Designing a nanobody against a Cystobacterineae RNA binding protein

The starting design is a nanobody (VHH) of 119 residues, modelled against helices and loops of an RNA binding protein from Cystobacterineae. Every structure and binding effect described here is computed, and none is an experimental finding.

Target sequence: MPLNGKQRRALRAKGHHLEPVVIVGQSGVTEGLLSAVEQALKDHELIKVKINEGPETRHEAADRLAEGTSSELAQLLGRTALLFKARKKDSAFDDITGHSTQSPREPKPAARRPAARKSGARKSAPRRKSPTR

Starting design: QVQLVESGGGLVQAGGSLRLSCTASGRGAGIVTAAWFRQAPGKEREFLATVFMSSGITYYMDSVKGRFTISRDKGKNTVYLQMDSLKPEDTAVYYCTARVSRDDYRSYWGQGTQVTVSS

The two are predicted to dock like this:
């Protein structure tokens, strides 16, 4: 499923601080490079590949990386391609891909109630039941 | 908590060989992906090679392909860089880097080991 704009922005935010896992050299996007990138996507799902050199333009190399690994190109910033391919199980990116137990929809705000801070606190930790009596 | 420690650097004559080691230790330190980089004085850090611990797949930059070999030993949580046919241009501090969990996006870095190749 192609990424929509919201998903791309979320992935770019998560990927901002990633280090590239591999770098395209003078030989360009080779089968060996694609094997390494595919393995990196299986291991990490969201990766950067830097396109330092090669006979392809940066756009050609990025397209070949995504096509050759069946991944999504979430961003091409300068010579760095951000690639994404969620695992079908145990994905760390379910909050972005919408892989949940419910129909696709916005995450619930209810989240947080709570956990957040029960602020009801004002009412204070009220009365914890002093136990024992 | 995770620490990477490189070793095996030193002084060698051109045409010689060295083997670098990088071992990860600490809780949760099982290497998933590891790579070697180097940095020569006054130059930017250069990527050399990557190995994936589970599959053993490797990838090399053209500048070292054929001369350097990256490998791993899963049981020792260690990766190696065998460097052959060394040239004065290979003089640098060599760093290993690794990711140790798919849930931790950080790359851990060793402190580096000096390799000096004299002509």

Residues are numbered sequentially along each chain, not by an antibody scheme. In the binder's CDR2 loop, F52, S55, I57 and Y59 line the target helix carrying A36, Q39 and A40, while T50 hydrogen-bonds to the backbone of target V21. CDR1 meets target D43 and H44, and CDR3 reaches target L18, E19, D43, H44, R87 and F93. The framework touches target I23, G25 and S27.

Each mutant is made from, and compared with, the best design so far, called the template. All substitutions are in the binder.

In predicted binding, is F52V an improvement or a regression over the starting design?

Result: A large regression. F52 lies against target A36, Q39 and A40, and with valine the binder cannot be placed reliably. The small, branched side chain probably cannot cover the helix as the ring does.

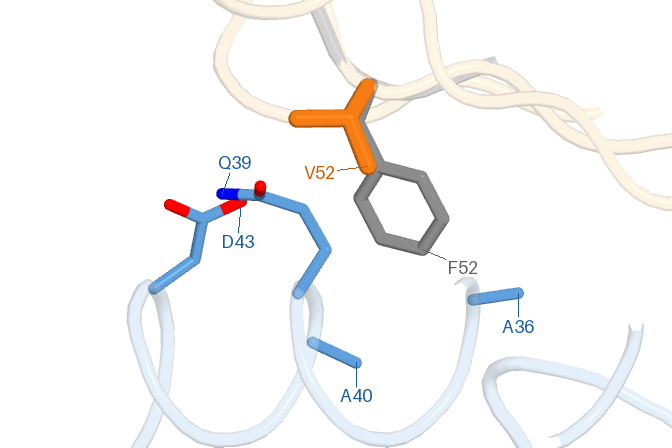
F52V laid onto the earlier pose, with the old side chain gray, the new one orange and target A36, Q39, A40 and D43 blue. Throughout, dashed lines are the polar contacts of just the one model drawn; some don't hold up in repeat predictions, and the text doesn't count them.

If Y105F is introduced, does predicted binding go down?

Result: No, it goes up, and this mutant becomes the template. Either ring at this CDR3 position rests against target L18 and F93, nonpolar neighbours that plausibly prefer it without a hydroxyl. Binder R102 also gains hydrogen bonds to the backbone of target K42 and D43.

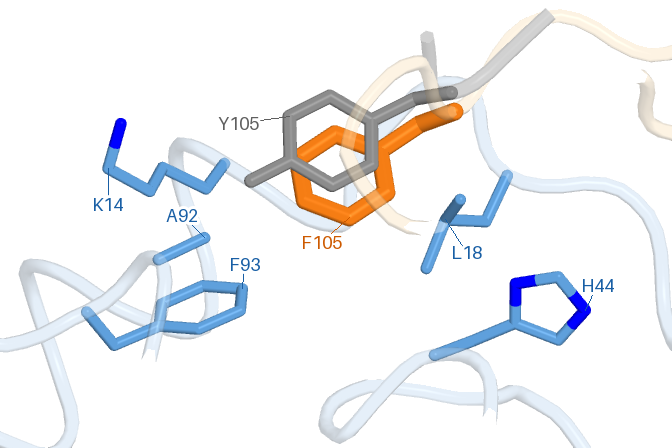
Y105F with target K14, L18, H44, A92 and F93.

In brief, what is the predicted binding consequence of S107R?

Result: A large decline. The CDR3 arginine keeps serine's contact with target E19 and adds a hydrogen bond to the backbone of target P20. However, binder R102 loses its hold on target K42 and D43 while binder D104 engages target H44, suggesting a costly rearrangement of the loop.

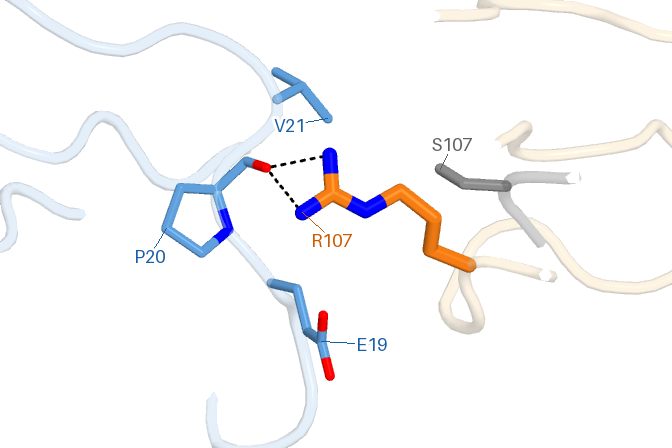
S107R with target E19, P20 and V21.

Is F52A a predicted improvement or a regression over the template?

Result: A large regression. Alanine reaches target Q39 but gives up A36 and A40, and the binder shifts. CDR3 trades some contacts for others, apparently without making up for the missing ring.

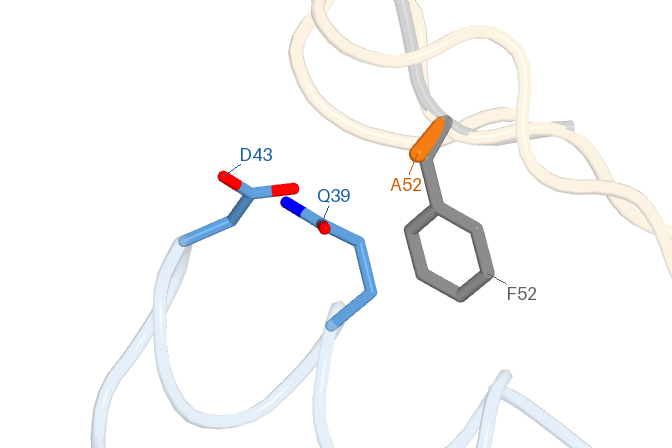
F52A with target Q39 and D43, the old binder laid onto the new pose.

With R102Q, is binding expected to go down?

Result: Yes, it drops. The CDR3 arginine hydrogen-bonds to the backbone of target K42 and D43, whereas glutamine finds no lasting partner. Removing a positive charge near target R87 seems insufficient compensation, and binder F105 also loses touch with target L18.

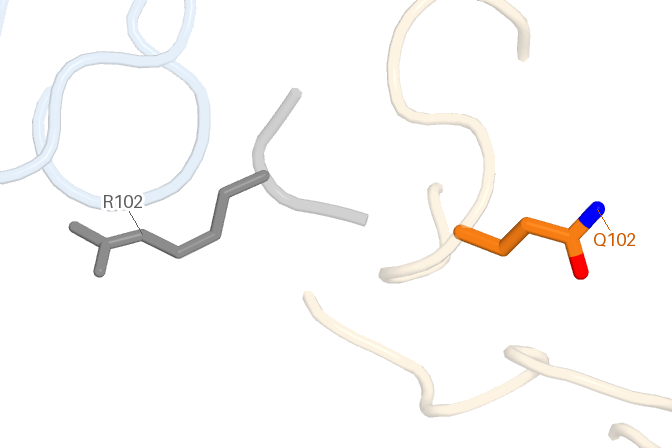
R102Q, the old binder laid onto the new pose, with no target residue close enough to draw.

Put briefly, what does F52I do to modelled binding?

Result: A large decline. Isoleucine retains target Q39 and A40 but misses A36, and binder S55 loses its hydrogen bond to Q39. Hydrophobic character alone appears unable to replace a broad, flat ring.

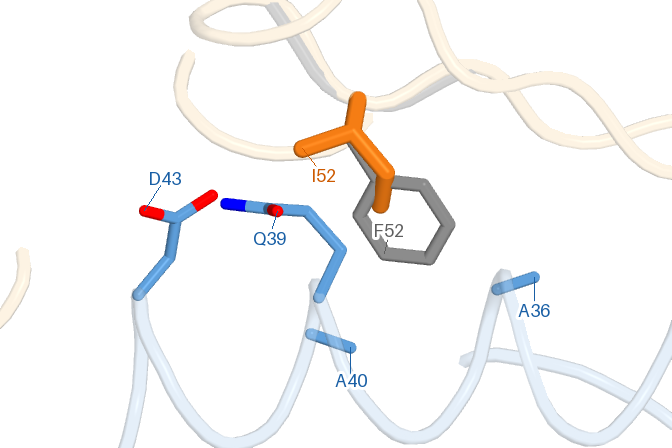
F52I with target A36, Q39, A40 and D43, the old binder laid onto the new pose.

In computed binding, is F52N a step forward or back?

Result: A large step back. With asparagine, no dependable arrangement of the complex emerges. A short polar amide is presumably a poor match for the methyl groups of target A36 and A40.

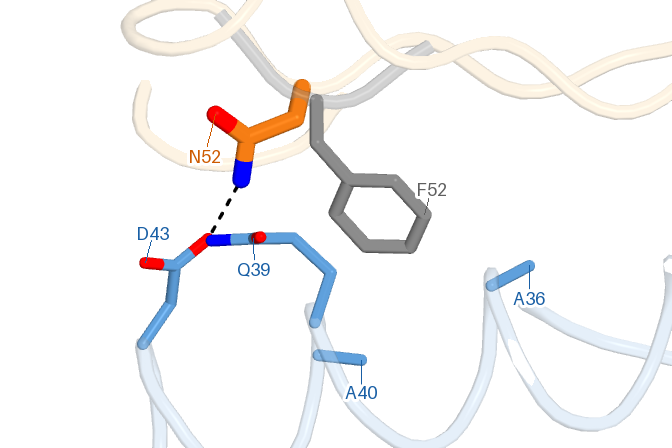
F52N with target A36, Q39, A40 and D43.

Does introducing T50S lower predicted binding?

Result: Yes, sharply. Threonine in CDR2 hydrogen-bonds to the backbone of target V21, which serine only grazes, and binder R102 loses its bonds to the target backbone too. Since both side chains have a hydroxyl, threonine's methyl may matter by filling space or steadying the local geometry.

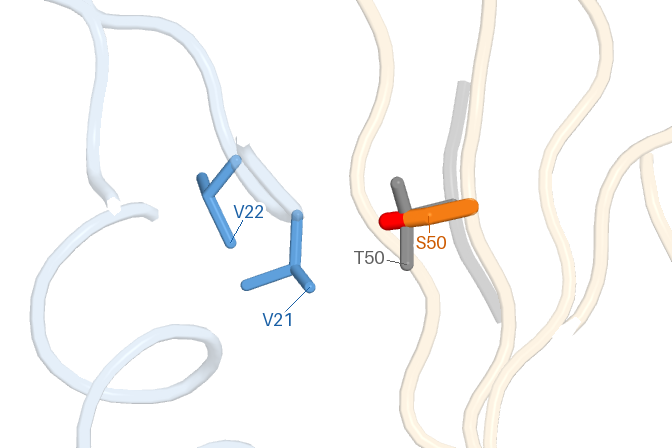
T50S with target V21 and V22.

In short, what is the predicted effect of R99W?

Result: Improvement, and R99W joins Y105F in the template. In the previous template, this CDR3 arginine lies against only target H44. Tryptophan keeps that contact and spreads across target E19, P20 and V21, so its broad ring probably helps by covering more of this loop.

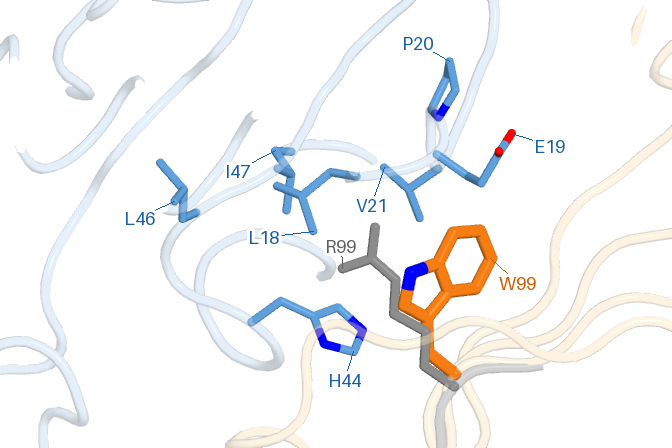
R99W with target L18, E19, P20, V21, H44, L46 and I47.

For modelled binding, is I57Y an improvement or a regression?

Result: A regression. Isoleucine in CDR2 touches target Q39, and tyrosine adds target S35 and A36 along with a hydrogen bond to the backbone of G32. These richer contacts do not explain the decline.

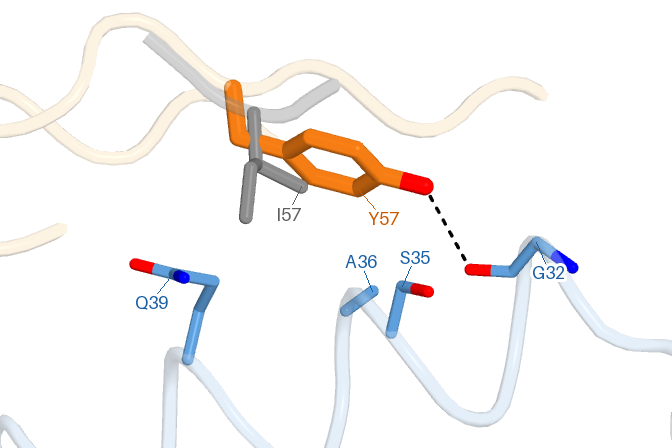
I57Y with target G32, S35, A36 and Q39.

If Y59F is introduced, does computed binding fall?

Result: No, it holds about steady, and the template keeps tyrosine. The CDR2 ring still sits against target V22, G32, L33 and A36, though the hydrogen bond to the backbone of target I23 disappears. The ring seems to matter more than its hydroxyl.

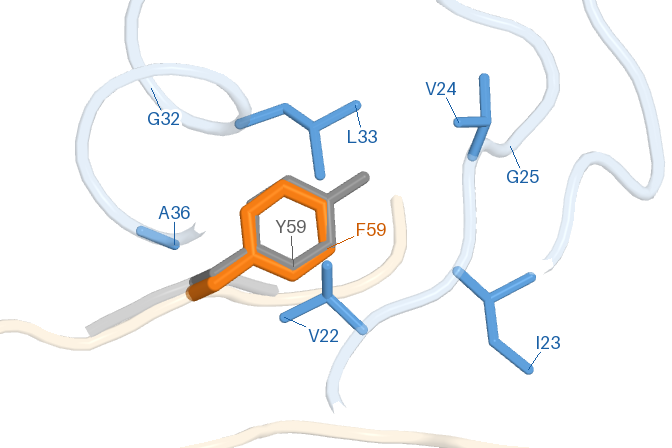
Y59F with target V22, I23, G32, L33, A36 and their neighbours.

Briefly, what is the predicted consequence of S107R on the Y105F+R99W template?

Result: Improvement, and the substitution is carried forward. Serine only brushes target E19, while arginine lies against it, forms a salt bridge with it and hydrogen-bonds to the backbone of target P20. Elsewhere, binder S54 gains a hydrogen bond to target Q39, and binder T50 loses its bond to target V21. The only sequence difference from the earlier S107R mutant is W99, which may settle CDR3 so that arginine fits.

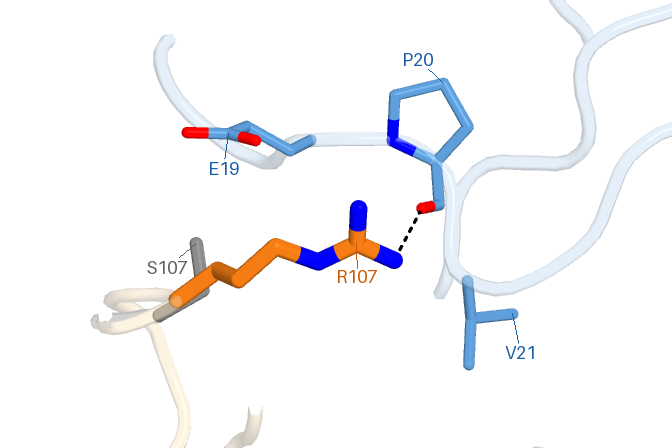
S107R with target E19, P20 and V21.

Is Y59L expected to improve on the template or fall behind it?

Result: It falls behind. Leucine contacts target V22, L33 and A36, but loses target G32 and the backbone hydrogen bond to I23, and the binder moves. Because phenylalanine does without that bond, the missing ring is the likelier cause.

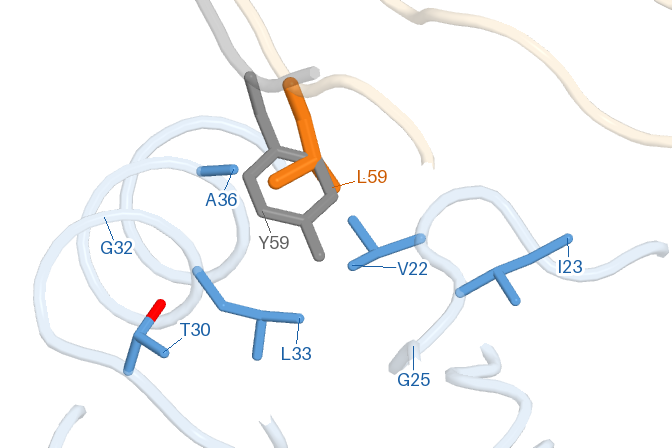
Y59L with target V22, I23, G25, T30, G32, L33 and A36.

With F52G, does predicted binding go down?

Result: Yes, steeply. Glycine has no side chain to lay against target A36, Q39 and A40. The binder shifts, and its S54 and S55 lose their hydrogen bonds to target Q39, suggesting that F52 also positions its neighbours.

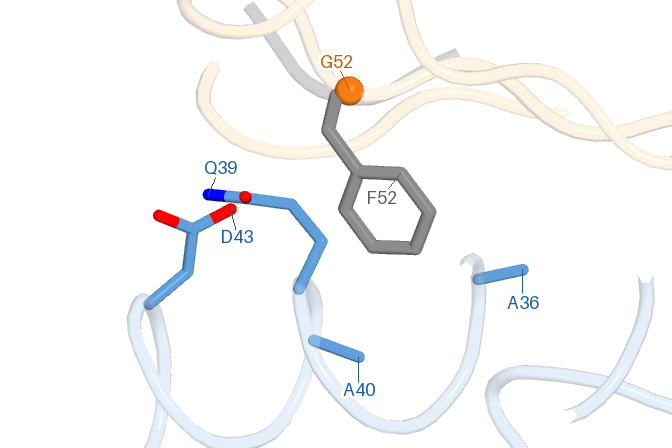
F52G with target A36, Q39, A40 and D43.

In brief, what is the modelled binding consequence of R107L?

Result: Essentially none, so the template keeps arginine. Leucine stays against target E19 without the salt bridge or the bond to target P20, while binder T50 regains its bond to target V21. Contact from a longer side chain may count for more than charge, or the changes may offset each other.

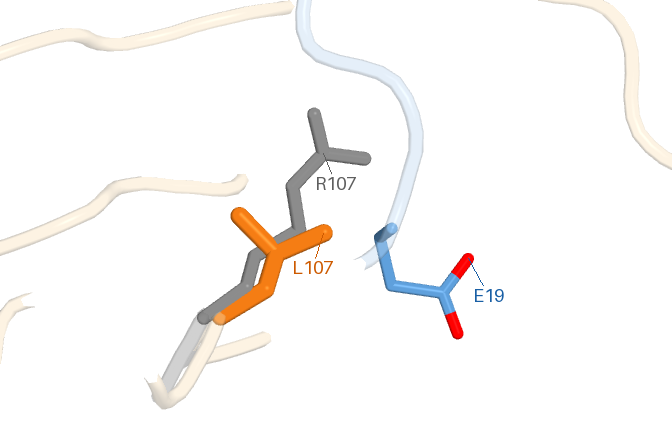
R107L with target E19, the old binder laid onto the new pose.

In predicted binding, is S54D an improvement or a regression?

Result: A large regression. Serine in CDR2 hydrogen-bonds to target Q39, whereas aspartate makes no stable contact, and binder S55 loses its bond to Q39 as well. Repulsion from nearby target D43 is a possible cause.

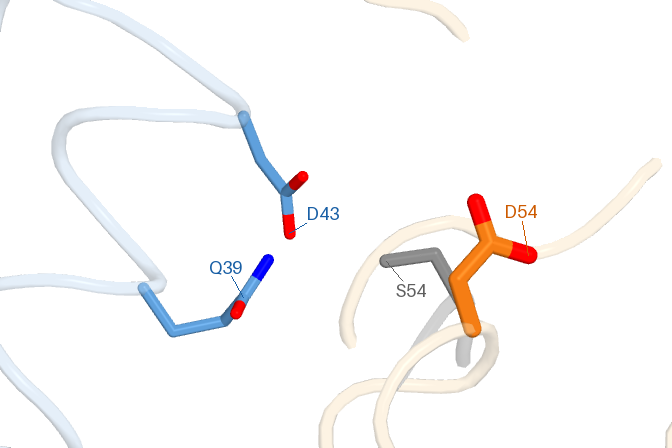
S54D with target Q39 and D43.

The best design overall is R99W+Y105F+S107R, which has a confidently modelled interface and is predicted to bind far better than the starting design.

Final design: QVQLVESGGGLVQAGGSLRLSCTASGRGAGIVTAAWFRQAPGKEREFLATVFMSSGITYYMDSVKGRFTISRDKGKNTVYLQMDSLKPEDTAVYYCTAWVSRDDFRRYWGQGTQVTVSS

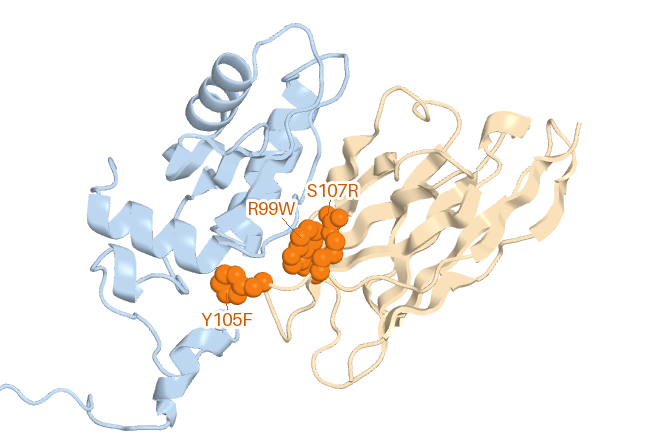
The whole final complex, with the target pale blue, the binder pale orange and the side chains of R99W+Y105F+S107R as orange spheres.

What does this target want from a binder?

Along the target helix, the predictions favor aromatic rings in CDR2: phenylalanine at binder position 52 and tyrosine or phenylalanine at 59, supported by T50, S54 and I57. In CDR3, they favor tryptophan at 99 across target E19 to V21 and H44, and phenylalanine at 105 against target L18 and F93. With W99 present, arginine or leucine at binder position 107 suits target E19.

The predictions argue against smaller, nonaromatic side chains at binder positions 52 and 59, serine at 50, aspartate at 54 and tyrosine at 57. On the template that still has R99, they also disfavor glutamine at 102 and arginine at 107, and the latter shows why a substitution is worth retesting once its neighbours change.